# Fitting a nanobody to a bacterial acyl-CoA hydrolase

The surface this nanobody covers is a stretch of beta strands and neighboring loops on a bacterial acyl-CoA hydrolase. Aromatic and aliphatic side chains make up much of it, with a few charged ones among them.

Target sequence: MTEVKGKTANESRVFKTSRVFPTDLNDHNTLFGGKILAEMDMVASISASRHSRKECVTASMDWVDFLHPVRSSDCVSYESFVIWTGRTSMEVFVKVVAEDLISGEKRIAATSFVTFVALSKENNPVPVPRVTCRTASYT

Starting nanobody: DVQLQESGGGLVQAGGSLRLSCAASGSISSFYVMGWWRQAPGKEREFVARINGGGIKHLADSVKGRFTISIDSAENTLALQMNRLKPEDTAVYYCFAVDSGSYWGQGTQVTVSS

Every structure here is a computed model, and every binding outcome is a prediction drawn from such models. Each trial mutates the running best, initially the starting nanobody. Residues are numbered sequentially along each chain, with no antibody numbering scheme.

## Around the three CDR loops

Trial 1. What does Phe96Ser do in CDR3? The starting nanobody cannot be placed reliably on the target, so Phe96, like its other residues, has no assignable contacts.

Result: Losing the ring is predicted to be neutral. The placement stays uncertain, and Phe96 is retained.

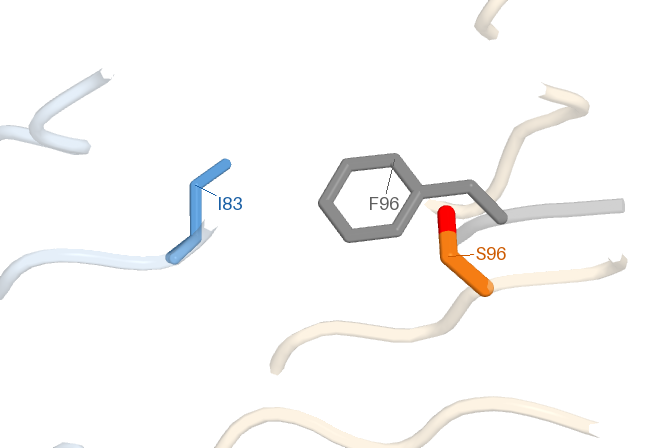
Phe96Ser near target Ile83, with the old side chain in gray, the new one in orange and the target residue in blue. These views use one predicted model apiece and draw its polar contacts as dashes; only those that persist from model to model count as bonds in the text.

Trial 2. How do Arg50Lys and Ile56Leu fare in CDR2? Neither original residue has a known partner.

Result: Predicted affinity hardly moves, and neither mutation is kept. Both preserve side-chain character, which may be why.

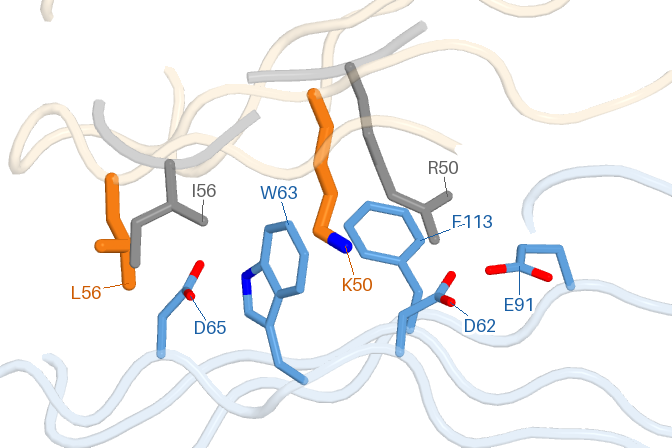
Arg50Lys and Ile56Leu with target Asp62, Trp63, Asp65, Glu91 and Phe113.

Trial 3. What if Arg50Lys is paired with Tyr32Gln in CDR1? The tyrosine's contacts are also unknown.

Result: This pair is predicted to be harmless but no help, and is set aside. The complex remains too uncertain to interpret.

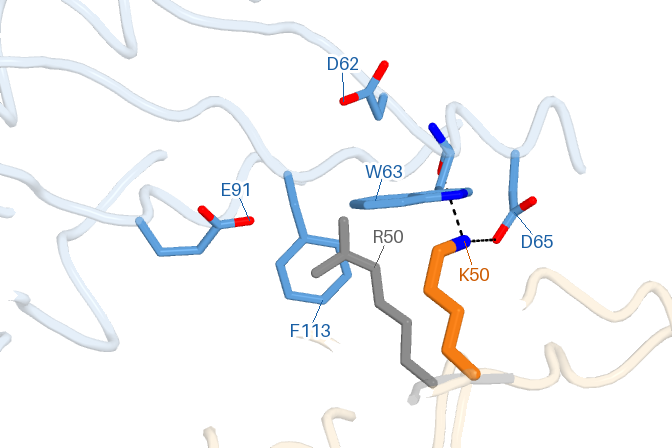
Arg50Lys with target Asp62, Trp63, Asp65, Glu91 and Phe113.

Trial 4. What comes of Ser102Lys, which replaces a small CDR3 residue of unknown contacts with a long, positively charged one?

Result: The predicted effect is negative, so serine stays. Bulk or charge could be responsible, but there is no dependable pose to show which.

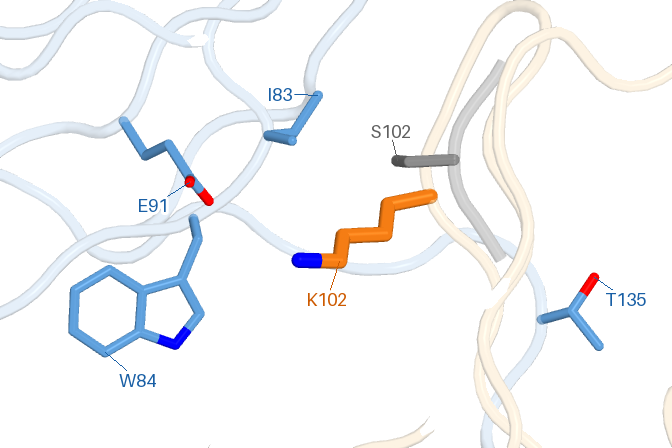
Ser102Lys with target Ile83, Trp84, Glu91 and Thr135.

Trial 5. How does Asn52Ile affect CDR2? It trades a polar amide with no established partner for a branched hydrocarbon.

Result: The mutation is predicted to be neutral and is not carried forward. Ile52 does settle against target Phe113, a chemically sensible pairing that brings no clear computed gain.

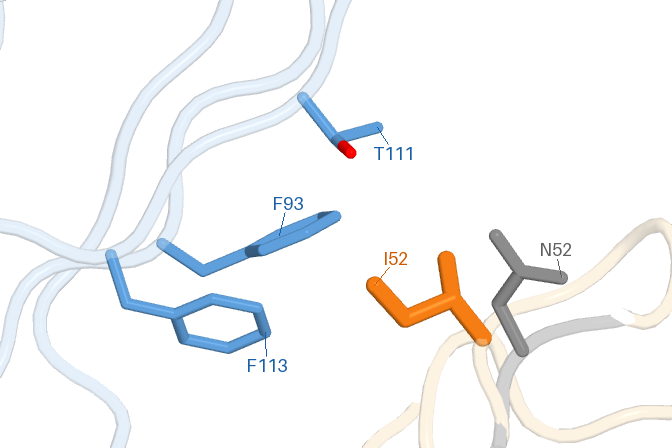
Asn52Ile with target Phe93, Thr111 and Phe113, the old binder overlaid on the new pose.

Trial 6. Does Ser100Thr matter? It adds a methyl group to a CDR3 serine whose contacts are unresolved.

Result: Predicted affinity is about the same, and Ser100 remains. No trustworthy pose emerges.

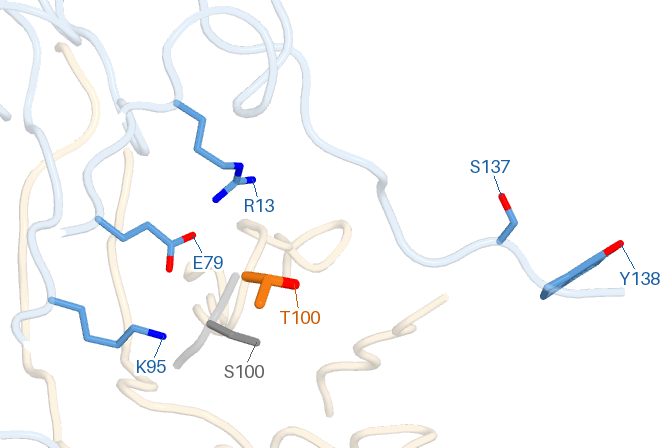
Ser100Thr with target Arg13, Glu79, Lys95, Ser137 and Tyr138.

Trial 7. What about Arg50Lys with Asn52Val, at two CDR2 positions that have no defined partners in the running best?

Result: The combination is computed to be neither favorable nor unfavorable, and is dropped. Its contacts cannot be read with confidence.

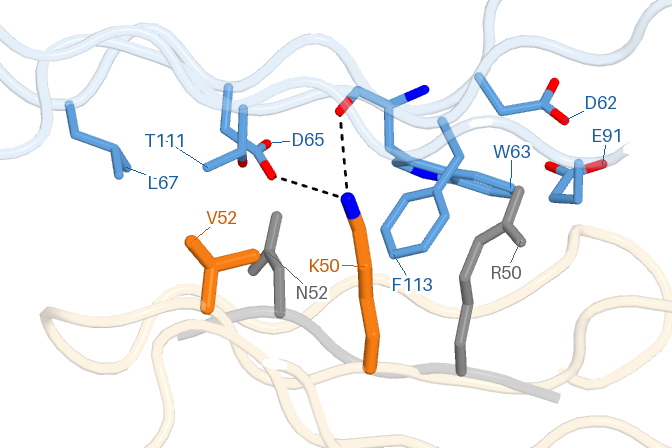
Arg50Lys and Asn52Val with target Asp62, Trp63, Asp65, Leu67, Glu91, Thr111 and Phe113.

## The far end of CDR3

Trial 8. What happens with Ser102Ala, which removes the hydroxyl from a serine still lacking assigned contacts?

Result: Predicted affinity increases, making this the running best. The nanobody now has a defined pose, with Ala102 resting against target Ile83. A small nonpolar side chain probably suits that hydrocarbon neighbor better than polar serine or long, charged lysine.

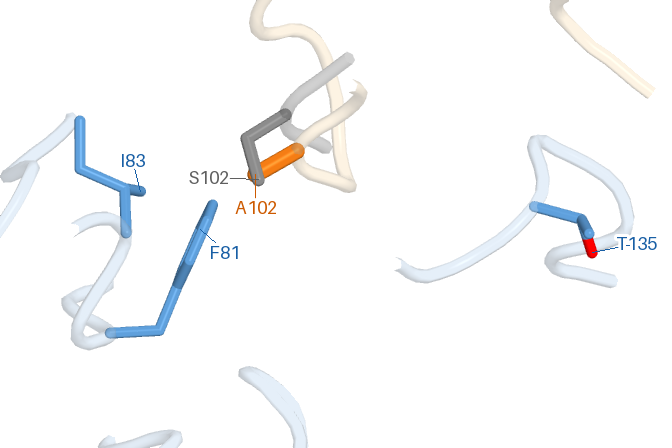
Ser102Ala with target Phe81, Ile83 and Thr135.

Trial 9. How does the loop respond to Ser100Ala and Gly101Pro? Ser100 has a backbone hydrogen bond with target Arg13, while Gly101 grazes target Phe81.

Result: The pair is predicted to be deleterious and is discarded. The pose becomes uncertain again. Proline may forbid a backbone shape that glycine allows, though its effect cannot be separated from the alanine's.

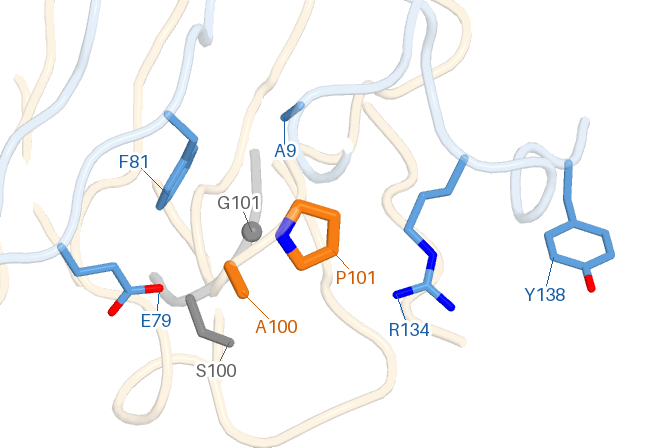
Ser100Ala and Gly101Pro with target Ala9, Glu79, Phe81, Arg134 and Tyr138.

## CDR2 and the target loop around Asp62

Trial 10. What do Arg50Leu and Gly53Ile do together? Arg50 forms a salt bridge with target Asp62 and leans on target Phe113, whereas Gly53 has no consistent contact.

Result: The change is computed to be strongly favorable, and both mutations join the running best. Leu50 nestles against target Trp63 and Phe113, and Ile53 brushes target Leu67 and Ile108.

Contacts shift elsewhere too. Binder Phe47, Ile56 and Phe96 now meet target Trp63, Leu67 and Ile83, respectively. Binder Glu44 lets go of target Gly86 and Arg87, and binder Tyr103 leaves target Arg134. Broader hydrophobic packing seems to outweigh the lost salt bridge, although neither mutation can take the credit alone.

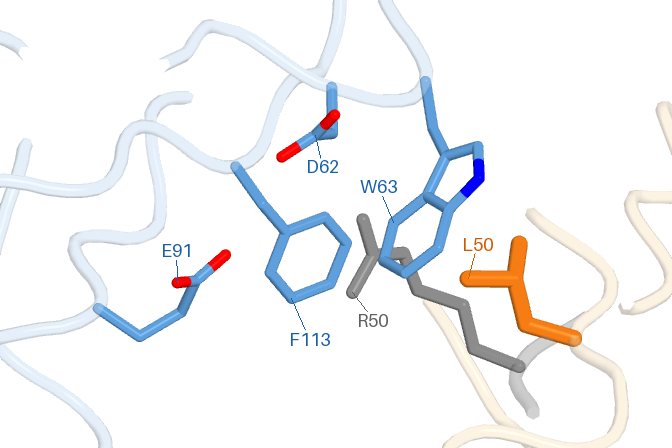
Arg50Leu with target Asp62, Trp63, Glu91 and Phe113.

Trial 11. What follows from Leu50Arg combined with Gly101Ala in CDR3? Leu50 lies against target Trp63 and Phe113, and Gly101 just reaches target Phe81.

Result: Predicted affinity decreases sharply, so the running best stands. Arg50 touches the same two rings without regaining its salt bridge, and Ala101 skims target Arg13, Phe81 and Arg134. Binder Glu44 returns to target Gly86 and Arg87, while binder Gln106 loses target Tyr138. An unpaired charge among the rings may be costly, as may the loss of glycine's flexibility.

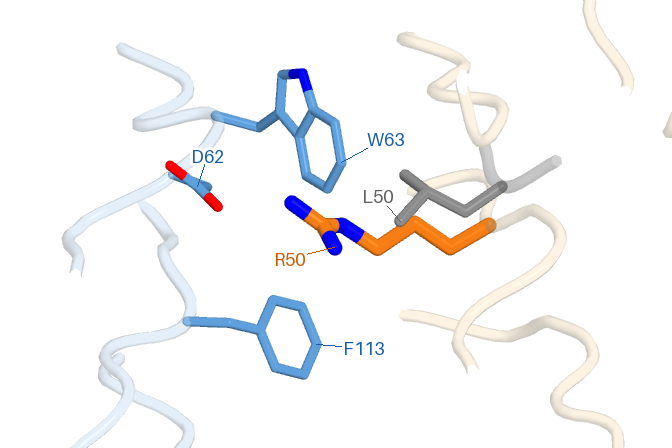
Leu50Arg with target Asp62, Trp63 and Phe113.

## CDR1, CDR3 and the strands around target Lys95

Trial 12. What if Tyr32Gly takes a ring out of CDR1 while Asp99Trp puts one into CDR3? Tyr32 covers target Phe93, Lys95 and Ile108 and hydrogen-bonds to the lysine. Asp99 has only a glancing contact with target Phe81.

Result: The exchange is predicted to be neutral and is not adopted. Gly32 scarcely reaches Ile108, but Trp99 spreads over target Phe93, Lys95, Val97, Ile108 and Thr111, with a backbone hydrogen bond to Lys95. Binder Phe96 gains target Phe113, and binder Gln106 loses target Tyr138. The tryptophan appears to take over the tyrosine's job from another loop.

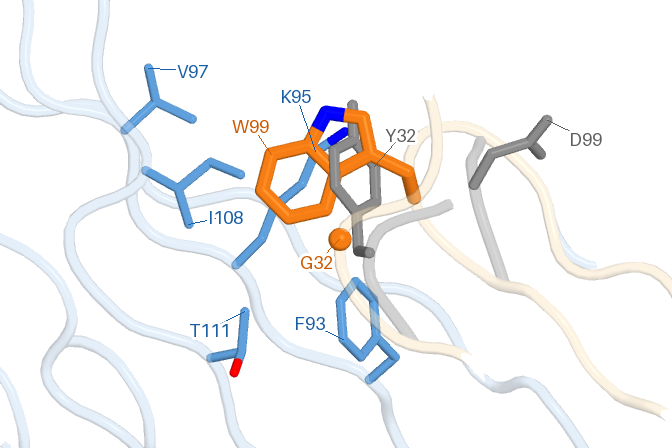
Asp99Trp and Tyr32Gly with target Phe93, Lys95, Val97, Ile108 and Thr111.

Trial 13. How do Tyr32Ser and Ser100Gln fare? Tyr32 holds its contacts with target Phe93, Lys95 and Ile108, and Ser100 its backbone hydrogen bond with target Arg13.

Result: The predicted effect is positive, and this becomes the running best. Ser32 only lightly touches target Phe93, Lys95, Ile108 and Thr111, while Gln100 keeps the bond with Arg13. Binder Asp99 now forms a salt bridge with Lys95, and binder Phe96 reaches target Phe113. Removing the ring may let the two charges meet, but the glutamine could also contribute.

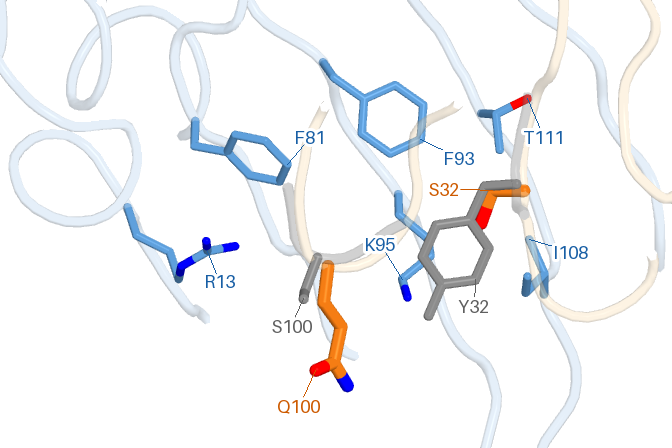
Tyr32Ser and Ser100Gln with target Arg13, Phe81, Phe93, Lys95, Ile108 and Thr111.

Trial 14. What is the effect of Ser32Tyr with Asp99Gly? Ser32 sits loosely over the strands, and Asp99 supplies the salt bridge to target Lys95.

Result: Predicted affinity holds roughly steady, leaving the running best unchanged. Tyr32 again covers target Phe93, Lys95 and Ile108 and hydrogen-bonds to the lysine, while Gly99 merely grazes target Phe81. Binder Arg45 and Phe96 lose target Trp84 and Phe113, respectively. The tyrosine's contacts plausibly make up for the missing salt bridge.

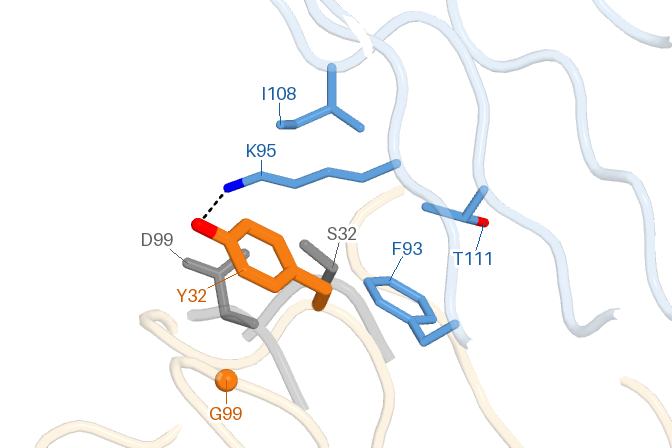
Ser32Tyr and Asp99Gly with target Phe93, Lys95, Ile108 and Thr111.

Trial 15. What if Asp99Gly comes with Ile28Val in CDR1? Asp99 pairs with target Lys95, and Ile28 makes no lasting target contact.

Result: These mutations are predicted to be harmful and are not kept. Val28 likewise finds no steady partner, and Gly99 offers only a faint touch on target Phe81. Binder Ser32 settles onto target Phe93, while binder Arg45 loses target Trp84. The likely cost is losing the salt bridge with no tyrosine to compensate, though an indirect effect of Val28 remains possible.

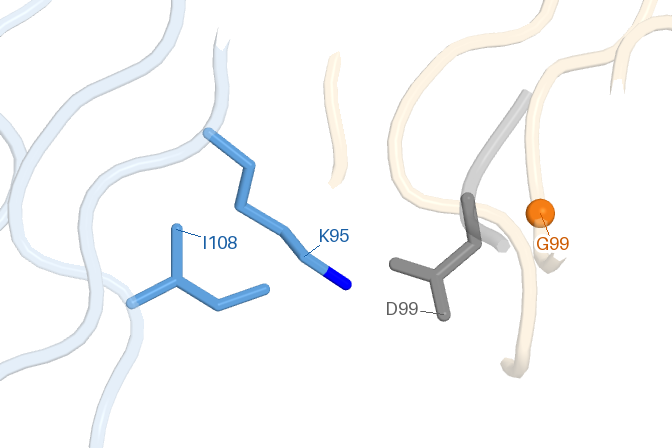
Asp99Gly with target Lys95 and Ile108.

## The whole interface

The best design overall comes from trial 13 and carries Tyr32Ser, Arg50Leu, Gly53Ile, Ser100Gln and Ser102Ala. Its predicted binding is far better than the starting nanobody's, and its interface is modeled with confidence.

Final nanobody: DVQLQESGGGLVQAGGSLRLSCAASGSISSFSVMGWWRQAPGKEREFVALINIGGIKHLADSVKGRFTISIDSAENTLALQMNRLKPEDTAVYYCFAVDQGAYWGQGTQVTVSS

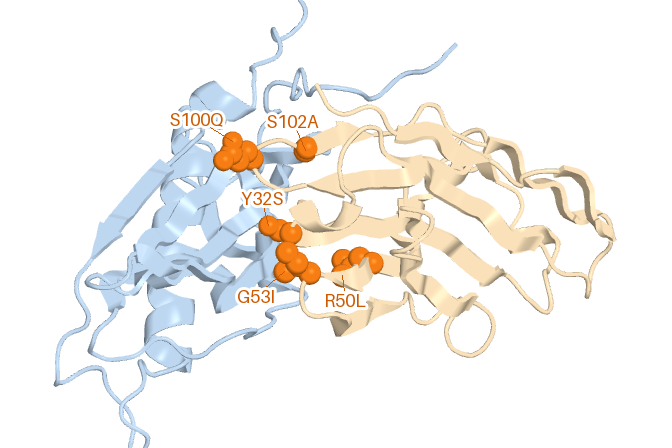
The final complex, with the target in pale blue, the binder in pale orange and the side chains that differ from the start as orange spheres.

The predictions favor broad hydrophobic coverage of this target. Binder Phe47 and Leu50 meet target Trp63, while binder Ile53 and Ile56 reach target Ile108 and Leu67, respectively. Binder Val33, Phe96 and Val98 together cover target Phe81, Ile83, Phe93 and Phe113, and framework Arg45 and Trp104 lie against target Trp84. The clearest single preference is for a small nonpolar side chain at binder position 102, beside Ile83.

The models also favor a polar partner for target Lys95. In the final design that is binder Asp99, with a small serine at position 32, though Tyr32 with Gly99 does about as well. Binder Asn52 and His58 hydrogen-bond to target Asp65, and binder position 100 keeps a backbone hydrogen bond with target Arg13 as either serine or glutamine.

The predictions argue against lysine at binder position 102. More tentatively, because those mutations come in pairs, they also discourage restoring arginine at position 50, replacing Gly101, and leaving target Lys95 without a polar partner.